The target is FlgA from Campylobacter, a chaperone that helps assemble the P-ring of the bacterial flagellum; the sequence here may be one domain of it.

Target sequence: MRKICFVFLFLWQILEAGNLDLVKAALTKEYQNNFPQIAIKQVDLKITSLPRDFEQFEFLRIANGKFNKSQGFLRAEFKTPQNISKNVFFRYFIRANLEVLRSTRAIKRGDRIGAFDYKIVMMDFDKVPSNALSKEDLNNLLAKNNISKNTILRQNMFKTTAIIKRNDQVIGVLK

The starting design is a 66-residue helical minibinder.

Starting design: MKTYKEKVKEVVEKIKNSNLSEEELDKLLQELLDDIFDNYPEDEEAMEFLVLYQQLDIFLEAIENQ

In silico complex, binder last:
Amino acid sequence: MRKICFVFLFLWQILEAGNLDLVKAALTKEYQNNFPQIAIKQVDLKITSLPRDFEQFEFLRIANGKFNKSQGFLRAEFKTPQNISKNVFFRYFIRANLEVLRSTRAIKRGDRIGAFDYKIVMMDFDKVPSNALSKEDLNNLLAKNNISKNTILRQNMFKTTAIIKRNDQVIGVLK
Amino acid sequence: MKTYKEKVKEVVEKIKNSNLSEEELDKLLQELLDDIFDNYPEDEEAMEFLVLYQQLDIFLEAIENQ
């Protein structure tokens, strides 16, 4: 028991990530939380030099950013070995792809969007429209206007119809 | 509403008019950087200033301790 615990603790120390890797992992997690279908290819942190004893700091979290663009600034929050709060600021860059919906055929005004009207494609995160329609938002959408084939679908191209949903068996089941 | 430049000027004046200990100065500067980050997150100029100032502070600390 004691020998096995010592070996695991020793191996764990050898595999422990450095503080920059911990910050990158936290940033990656923020983007994955904000964009569940994101594929991150690269994360870069930019800082000319690090504080003295930076690897002796205890990483706590990254703070308060929107984390919605391919670059920005973050605050990484630490405790020093003396238990003093210390913040380090980074410029960051990410390279990533995001899932978007592209029409596979023309969609007429008033048509309900269905599974055969689109396909999922990967797009450069920098090129994705801010109002891109996600696969999770597809319920009961009607096209406001005609949509050409090969169009990146956006939220403002559609409206929700409560009439179809209210008149379906789904309403009857809720009773 | 104060600009980030006005906040920096206020801290500079406080430093010039006070006999701050090294610990008090470090705390004041960290509070300034945190305040700029919290209040001007969409201001690119403010964020560039924040990063530049941090780098100068790290550089000066390294020189002092060599």

It sits against two target strands, F73 to R75 and K86 to R91, and against the loop from K46 to R52. From binder helix 2, L33 and F37 cover the target's F89, while D34 and D38 form salt bridges with R75. From helix 3, M47 and V51 rest on F73, L50 meets F89, and E48 pairs with R91. On helix 4, I58 covers S49, L50 and P51. The site is therefore a greasy patch ringed by positive charge.

Every structure here is a computed model, and every outcome comes from comparing a prediction model's interface scores, not from a measurement. Whether any of these designs really binds is unknown.

## Variant 1: F37H and E44K

Two swaps go in together. F37, on binder helix 2, lies against the target's L74, R75 and F89. E44, on helix 3, makes only slight contact with F73 and R91.

The pair is expected to reduce affinity, so the starting design remains the best design so far. The model gives neither new side chain a reliable position. Histidine is more polar than phenylalanine and lysine brings positive charge toward R91, so either swap could contribute.

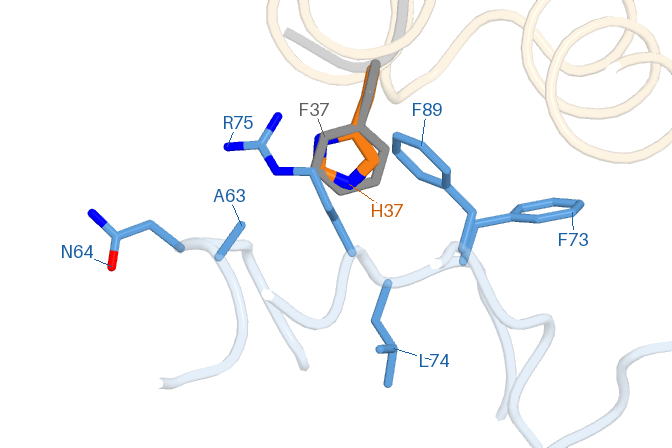
Close-up of F37H with target residues A63, N64, F73, L74, R75 and F89; the old side chain is gray, the new one orange and the target blue. The close-ups each come from a single predicted structure, whose polar contacts are dashed; the text goes by what most predictions agree on, which may be fewer bonds.

## Variant 2: D38L, M47N and I58Y

D38 holds a salt bridge with the target's R75, M47 packs against F73, and I58 covers S49, L50 and P51. All three are swapped at once.

Predicted affinity drops sharply, and the swaps are not kept. None of the new side chains is placed reliably. D38L removes a negative charge facing R75 and M47N puts a polar group beside F73, which probably hurts, but the share owed to each swap, I58Y included, can't be separated.

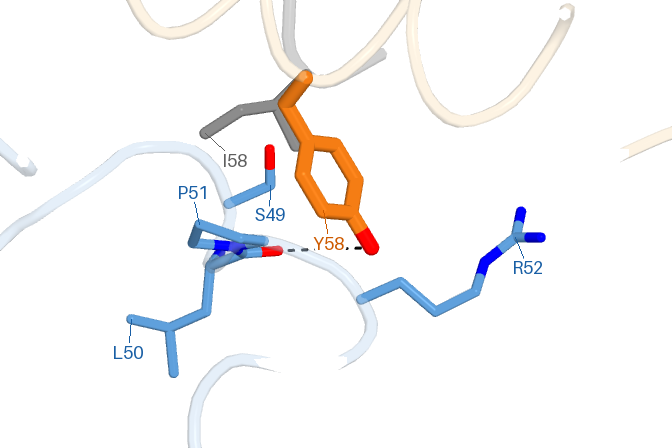
Close-up of I58Y with target residues S49, L50, P51 and R52.

## Variant 3: Y4W and K9E

Both positions are on binder helix 1, and neither Y4 nor K9 has a lasting contact with the target.

This variant is expected to enhance affinity and becomes the best design so far. W4 and E9 don't touch the target either, so the contacts offer no explanation. Any benefit would have to be indirect.

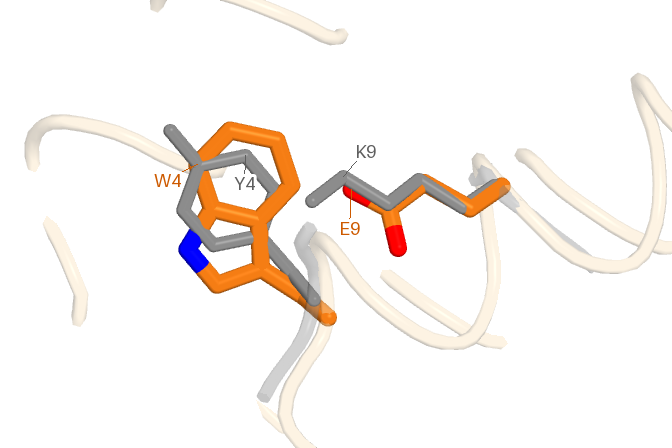
Close-up of Y4W and K9E on helix 1, where no target residue is close enough to be drawn.

## Variant 4: D34F, M47R and I58V

D34 forms a salt bridge with the target's R75 and a hydrogen bond with N87. M47 again packs on F73, and I58 on S49, L50 and P51.

The trio is expected to reduce affinity greatly, and the best design so far stands. The new side chains have no dependable placement. Losing the negative charge opposite R75 is a likely part of the cost, though three swaps made together can't be ranked.

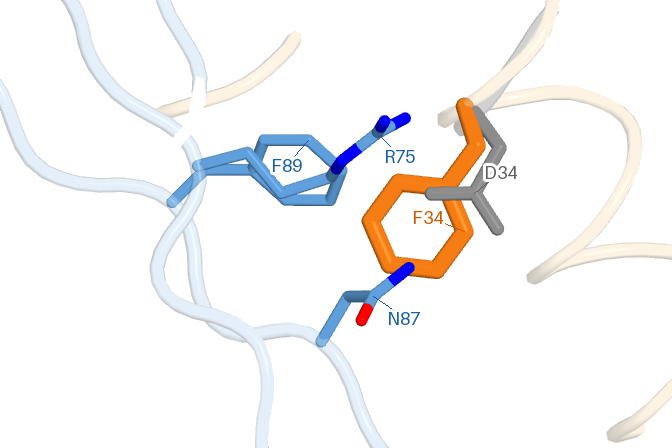
Close-up of D34F, laid onto the earlier design's pose, with target residues R75, N87 and F89.

## Variant 5: L50F

This is a single swap on binder helix 3, where L50 packs against the target's F89.

A large loss of predicted affinity follows, and L50 stays. Here the effect belongs to one residue. F50 is not confidently placed; the likeliest reason is that its ring is too bulky for the space beside F89.

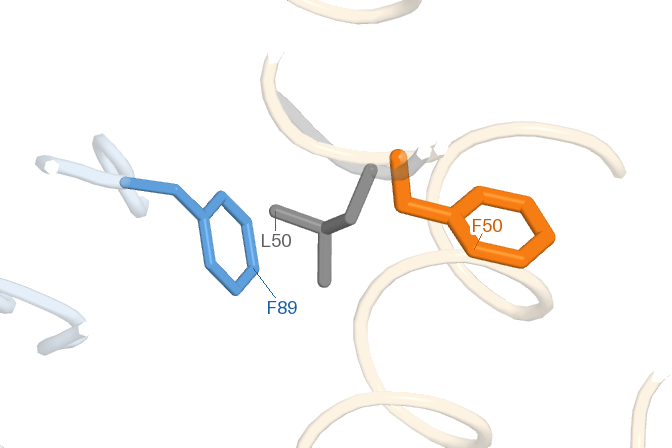
Close-up of L50F with target residue F89.

## Variant 6: N65H

N65, near the end of binder helix 4, rests against the target's R52.

Predicted affinity hardly moves, and N65 is retained. H65 keeps that packing and adds a hydrogen bond to R52, but the extra contact brings no clear gain, perhaps because it sits at the edge of the interface.

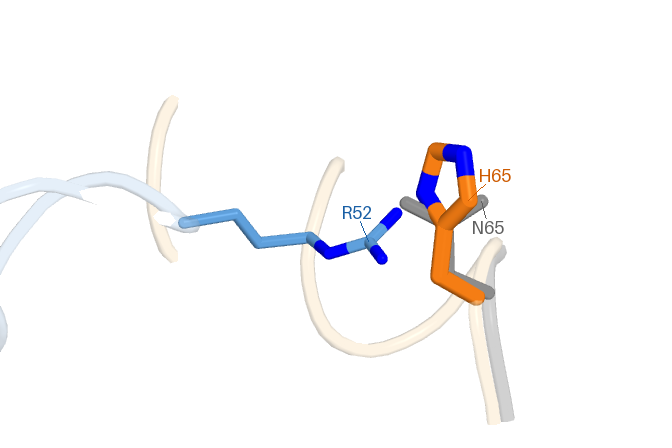
Close-up of N65H with target residue R52.

## Variant 7: E42A and E48L

E42, in a binder loop, comes only marginally near the target's K66. E48, on helix 3, forms a salt bridge with R91.

Together these swaps are expected to reduce affinity severely, and neither is carried forward. The model settles on no position for A42 or L48. Both remove negative charge near a positive target residue; E48 had the firmer partner, so its loss may matter more.

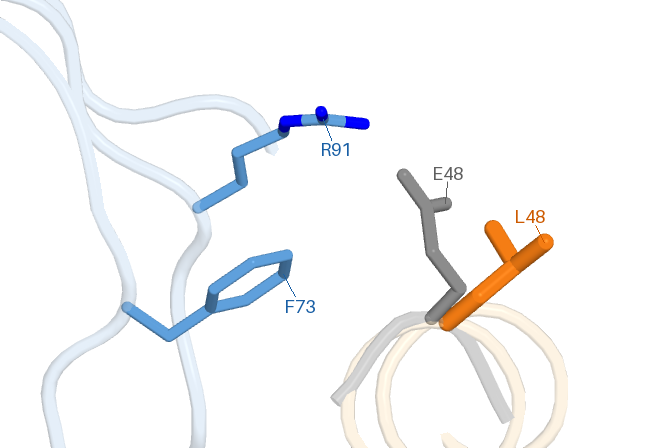
Close-up of E48L, laid onto the earlier design's pose, with target residues F73 and R91.

## Variant 8: I58F

I58 alone is swapped, at the helix 4 position that covers the target's S49, L50 and P51.

The change is expected to enhance affinity, and F58 enters the best design so far. It keeps all three contacts and reaches V88 as well, while Q55 gives up its packing on T48. The larger nonpolar surface of phenylalanine probably accounts for the gain.

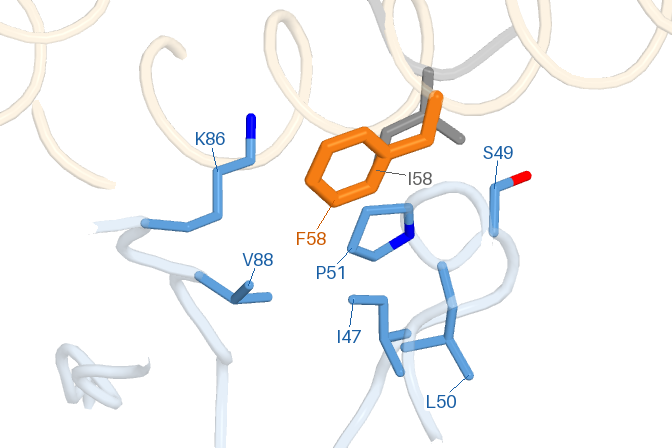
Close-up of I58F with target residues I47, S49, L50, P51, K86 and V88.

## Variant 9: F37Q, E42D and Q55I

F37 now packs on the target's A63, L74, R75 and F89, and E42 forms a salt bridge with K66. Q55 packs on I47 and hydrogen-bonds to T48 and to the backbone of T48 and S49.

Affinity is predicted to fall steeply, so all three original residues remain. None of the replacements has a trustworthy position. F37Q trades an aromatic ring for a polar chain and Q55I gives up hydrogen-bonding ability, both plausible costs, but the blame can't be divided.

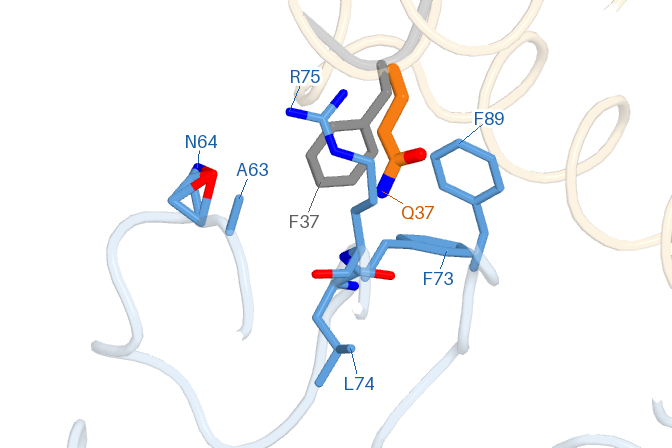
Close-up of F37Q, laid onto the earlier design's pose, with target residues A63, N64, F73, L74, R75 and F89.

## Variant 10: F58M

F58 covers the target's S49, L50, P51 and V88, and methionine takes its place.

This is expected to reduce affinity, and F58 stays. M58 still packs on the three loop residues but no longer meets V88, and N65 loses a hydrogen bond to R52. Methionine is nonpolar too, so the missing aromatic ring is the likelier problem.

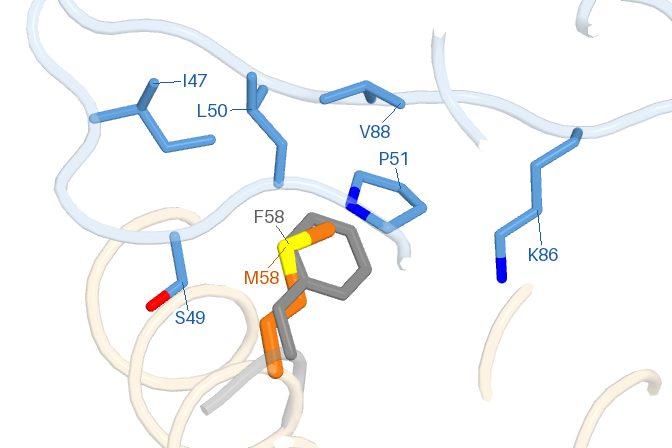
Close-up of F58M with target residues I47, S49, L50, P51, K86 and V88.

## Variant 11: L33A

L33, on binder helix 2, packs against the target's F89. The swap cuts it down to a single methyl group.

It is expected to enhance affinity, and A33 joins the best design so far. A33 still touches F89. Nearby, Q30 gains a hydrogen bond to the backbone of N87, E48 packs on F73 and V51 on F89, although Q54 loses V88. The smaller side chain may let its neighbors settle closer.

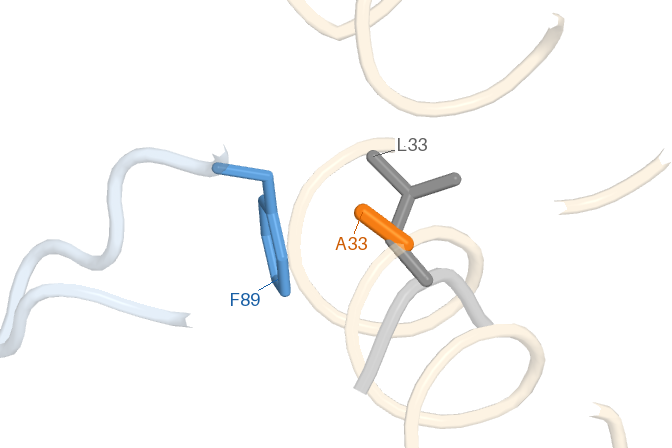
Close-up of L33A with target residue F89.

## Variant 12: L50V, L52K and Q55N

L50 packs on the target's F89, L52 on T48, and Q55 on S49, L50 and P51.

The set is expected to enhance affinity and becomes the best design so far. V50 keeps F89. K52 keeps T48, and its backbone hydrogen-bonds to S49. N55 exchanges its packing for a hydrogen bond to the backbone of L50. Elsewhere D26 gains a salt bridge with K86 and Q54 a hydrogen bond to the backbone of S49, while E42 loses K66. The added polar contacts may outweigh that loss, but no single swap can claim the gain.

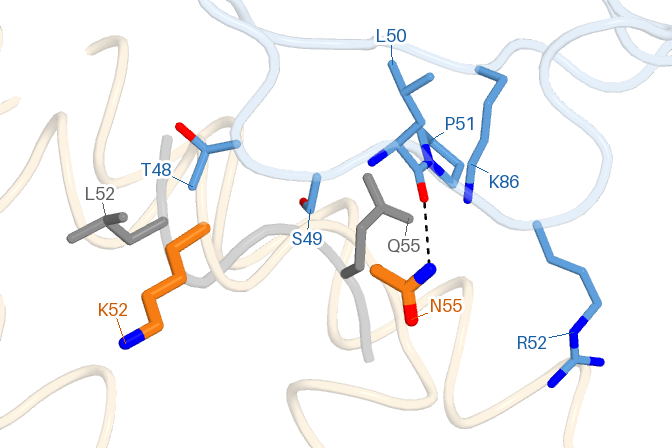
Close-up of Q55N and L52K with target residues T48, S49, L50, P51, R52 and K86.

## Variant 13: E9K

E9, on binder helix 1, has no lasting target contact. The swap restores the starting design's lysine.

Predicted affinity is essentially unchanged, and E9 stays. K9 finds no partner either, as expected for a position away from the interface.

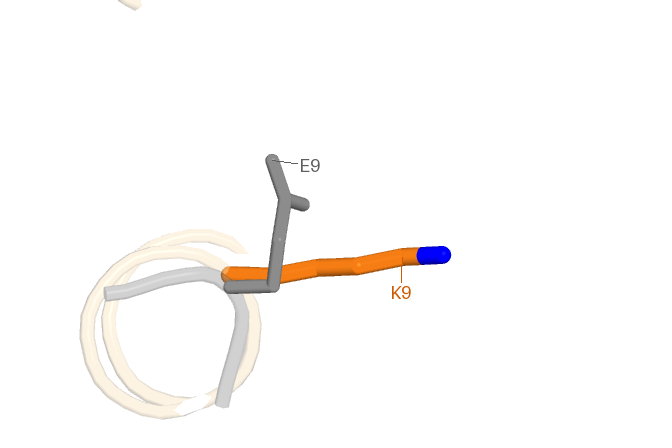
Close-up of E9K on helix 1, where no target residue is close enough to be drawn.

## Variant 14: E48R, V51Q and Q54N

E48 packs on the target's F73 and pairs with R91. V51 lies against F73, F89 and F90, with its backbone hydrogen-bonded to S49. Q54 packs on P51 and F89 and hydrogen-bonds to the backbone of S49 and F89.

The three swaps are expected to reduce affinity greatly, and none is kept. Q51 gains a hydrogen bond to the backbone of K46, but N54 loses S49 and P51, and E44 loses its salt bridge with R91. R48 also sets positive charge near R91, a probable source of repulsion, though the swaps were not tested apart.

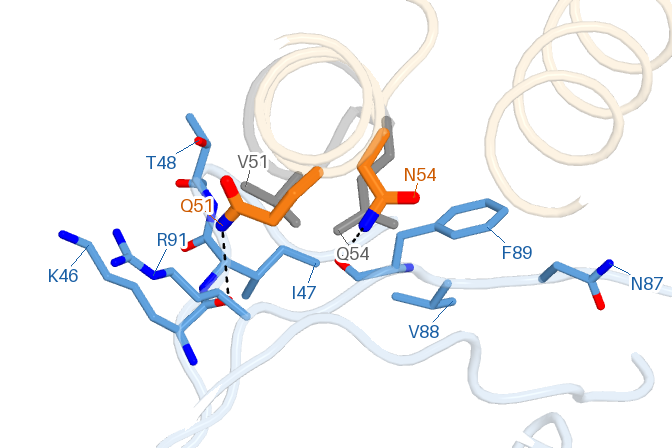
Close-up of V51Q and Q54N with target residues K46, I47, T48, N87, V88, F89 and R91.

## Variant 15: E42Q

E42, in the binder loop, now sits only at the fringe of the target's K66. Glutamine removes its charge.

Predicted affinity is about the same, and E42 stays. Q42 has no lasting contact, so little was there to lose.

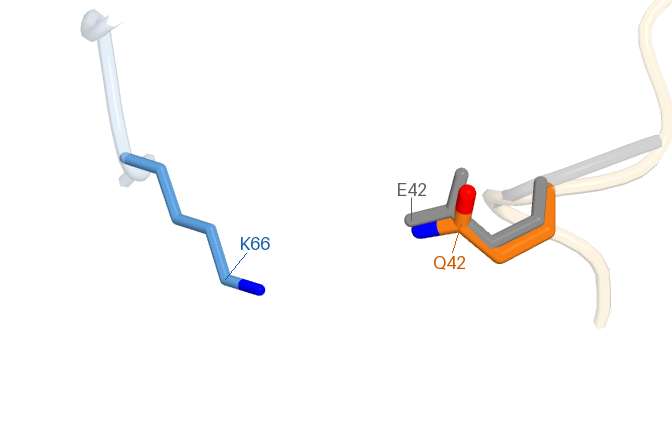
Close-up of E42Q with target residue K66.

## The final design

The overall best is the design from variant 12, which carries Y4W, K9E, L33A, L50V, L52K, Q55N and I58F. Its predicted affinity is far better than the starting design's.

Final design: MKTWKEKVEEVVEKIKNSNLSEEELDKLLQELADDIFDNYPEDEEAMEFVVKYQNLDFFLEAIENQ

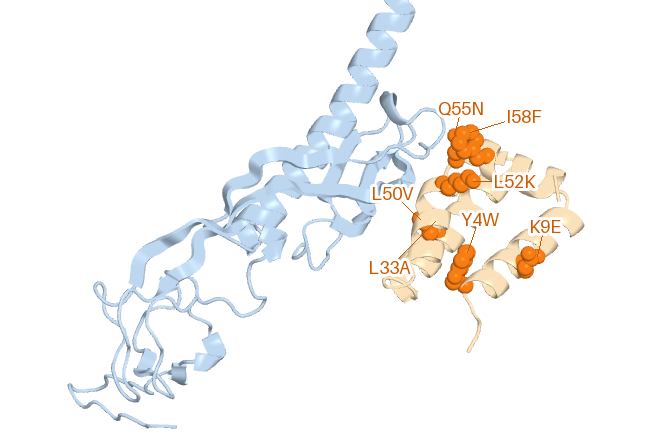
The whole final complex, with the target pale blue, the binder pale orange, and the side chains that differ from the start shown as orange spheres.

## What this target wants from a binder

The predictions favor a nonpolar center with negative charge around it. Beside the target's F89, size matters: alanine at 33 is favored over leucine, and phenylalanine at 50 is strongly disfavored, while valine there is accepted within a favorable set. At 58, over the S49 to P51 loop, phenylalanine is favored over both isoleucine and methionine. F37 and M47 appear to belong to the same nonpolar surface, since every variant that made either one polar or charged fared worse, though always alongside other swaps.

Around that center, the target's R75, R91, K86 and R52 call for acidic partners. In the final model D34 and D38 serve R75, E44 and E48 serve R91, D26 serves K86, and E22 and D57 serve R52. Variants that removed the acid at 34, 38 or 48 were all predicted to be much weaker, but never with that swap alone. E42 near K66 looks dispensable, at least in the final design.

Along the loop, side chains that can hydrogen-bond to the target's backbone, such as Q54 and N55, are part of the favored model. Helix 1 is less clear: its paired swaps helped without touching the target, and reversing one of them later changed little. What the predictions advise against is extra bulk at 50, positive charge near R91, and giving up the acids that face R75.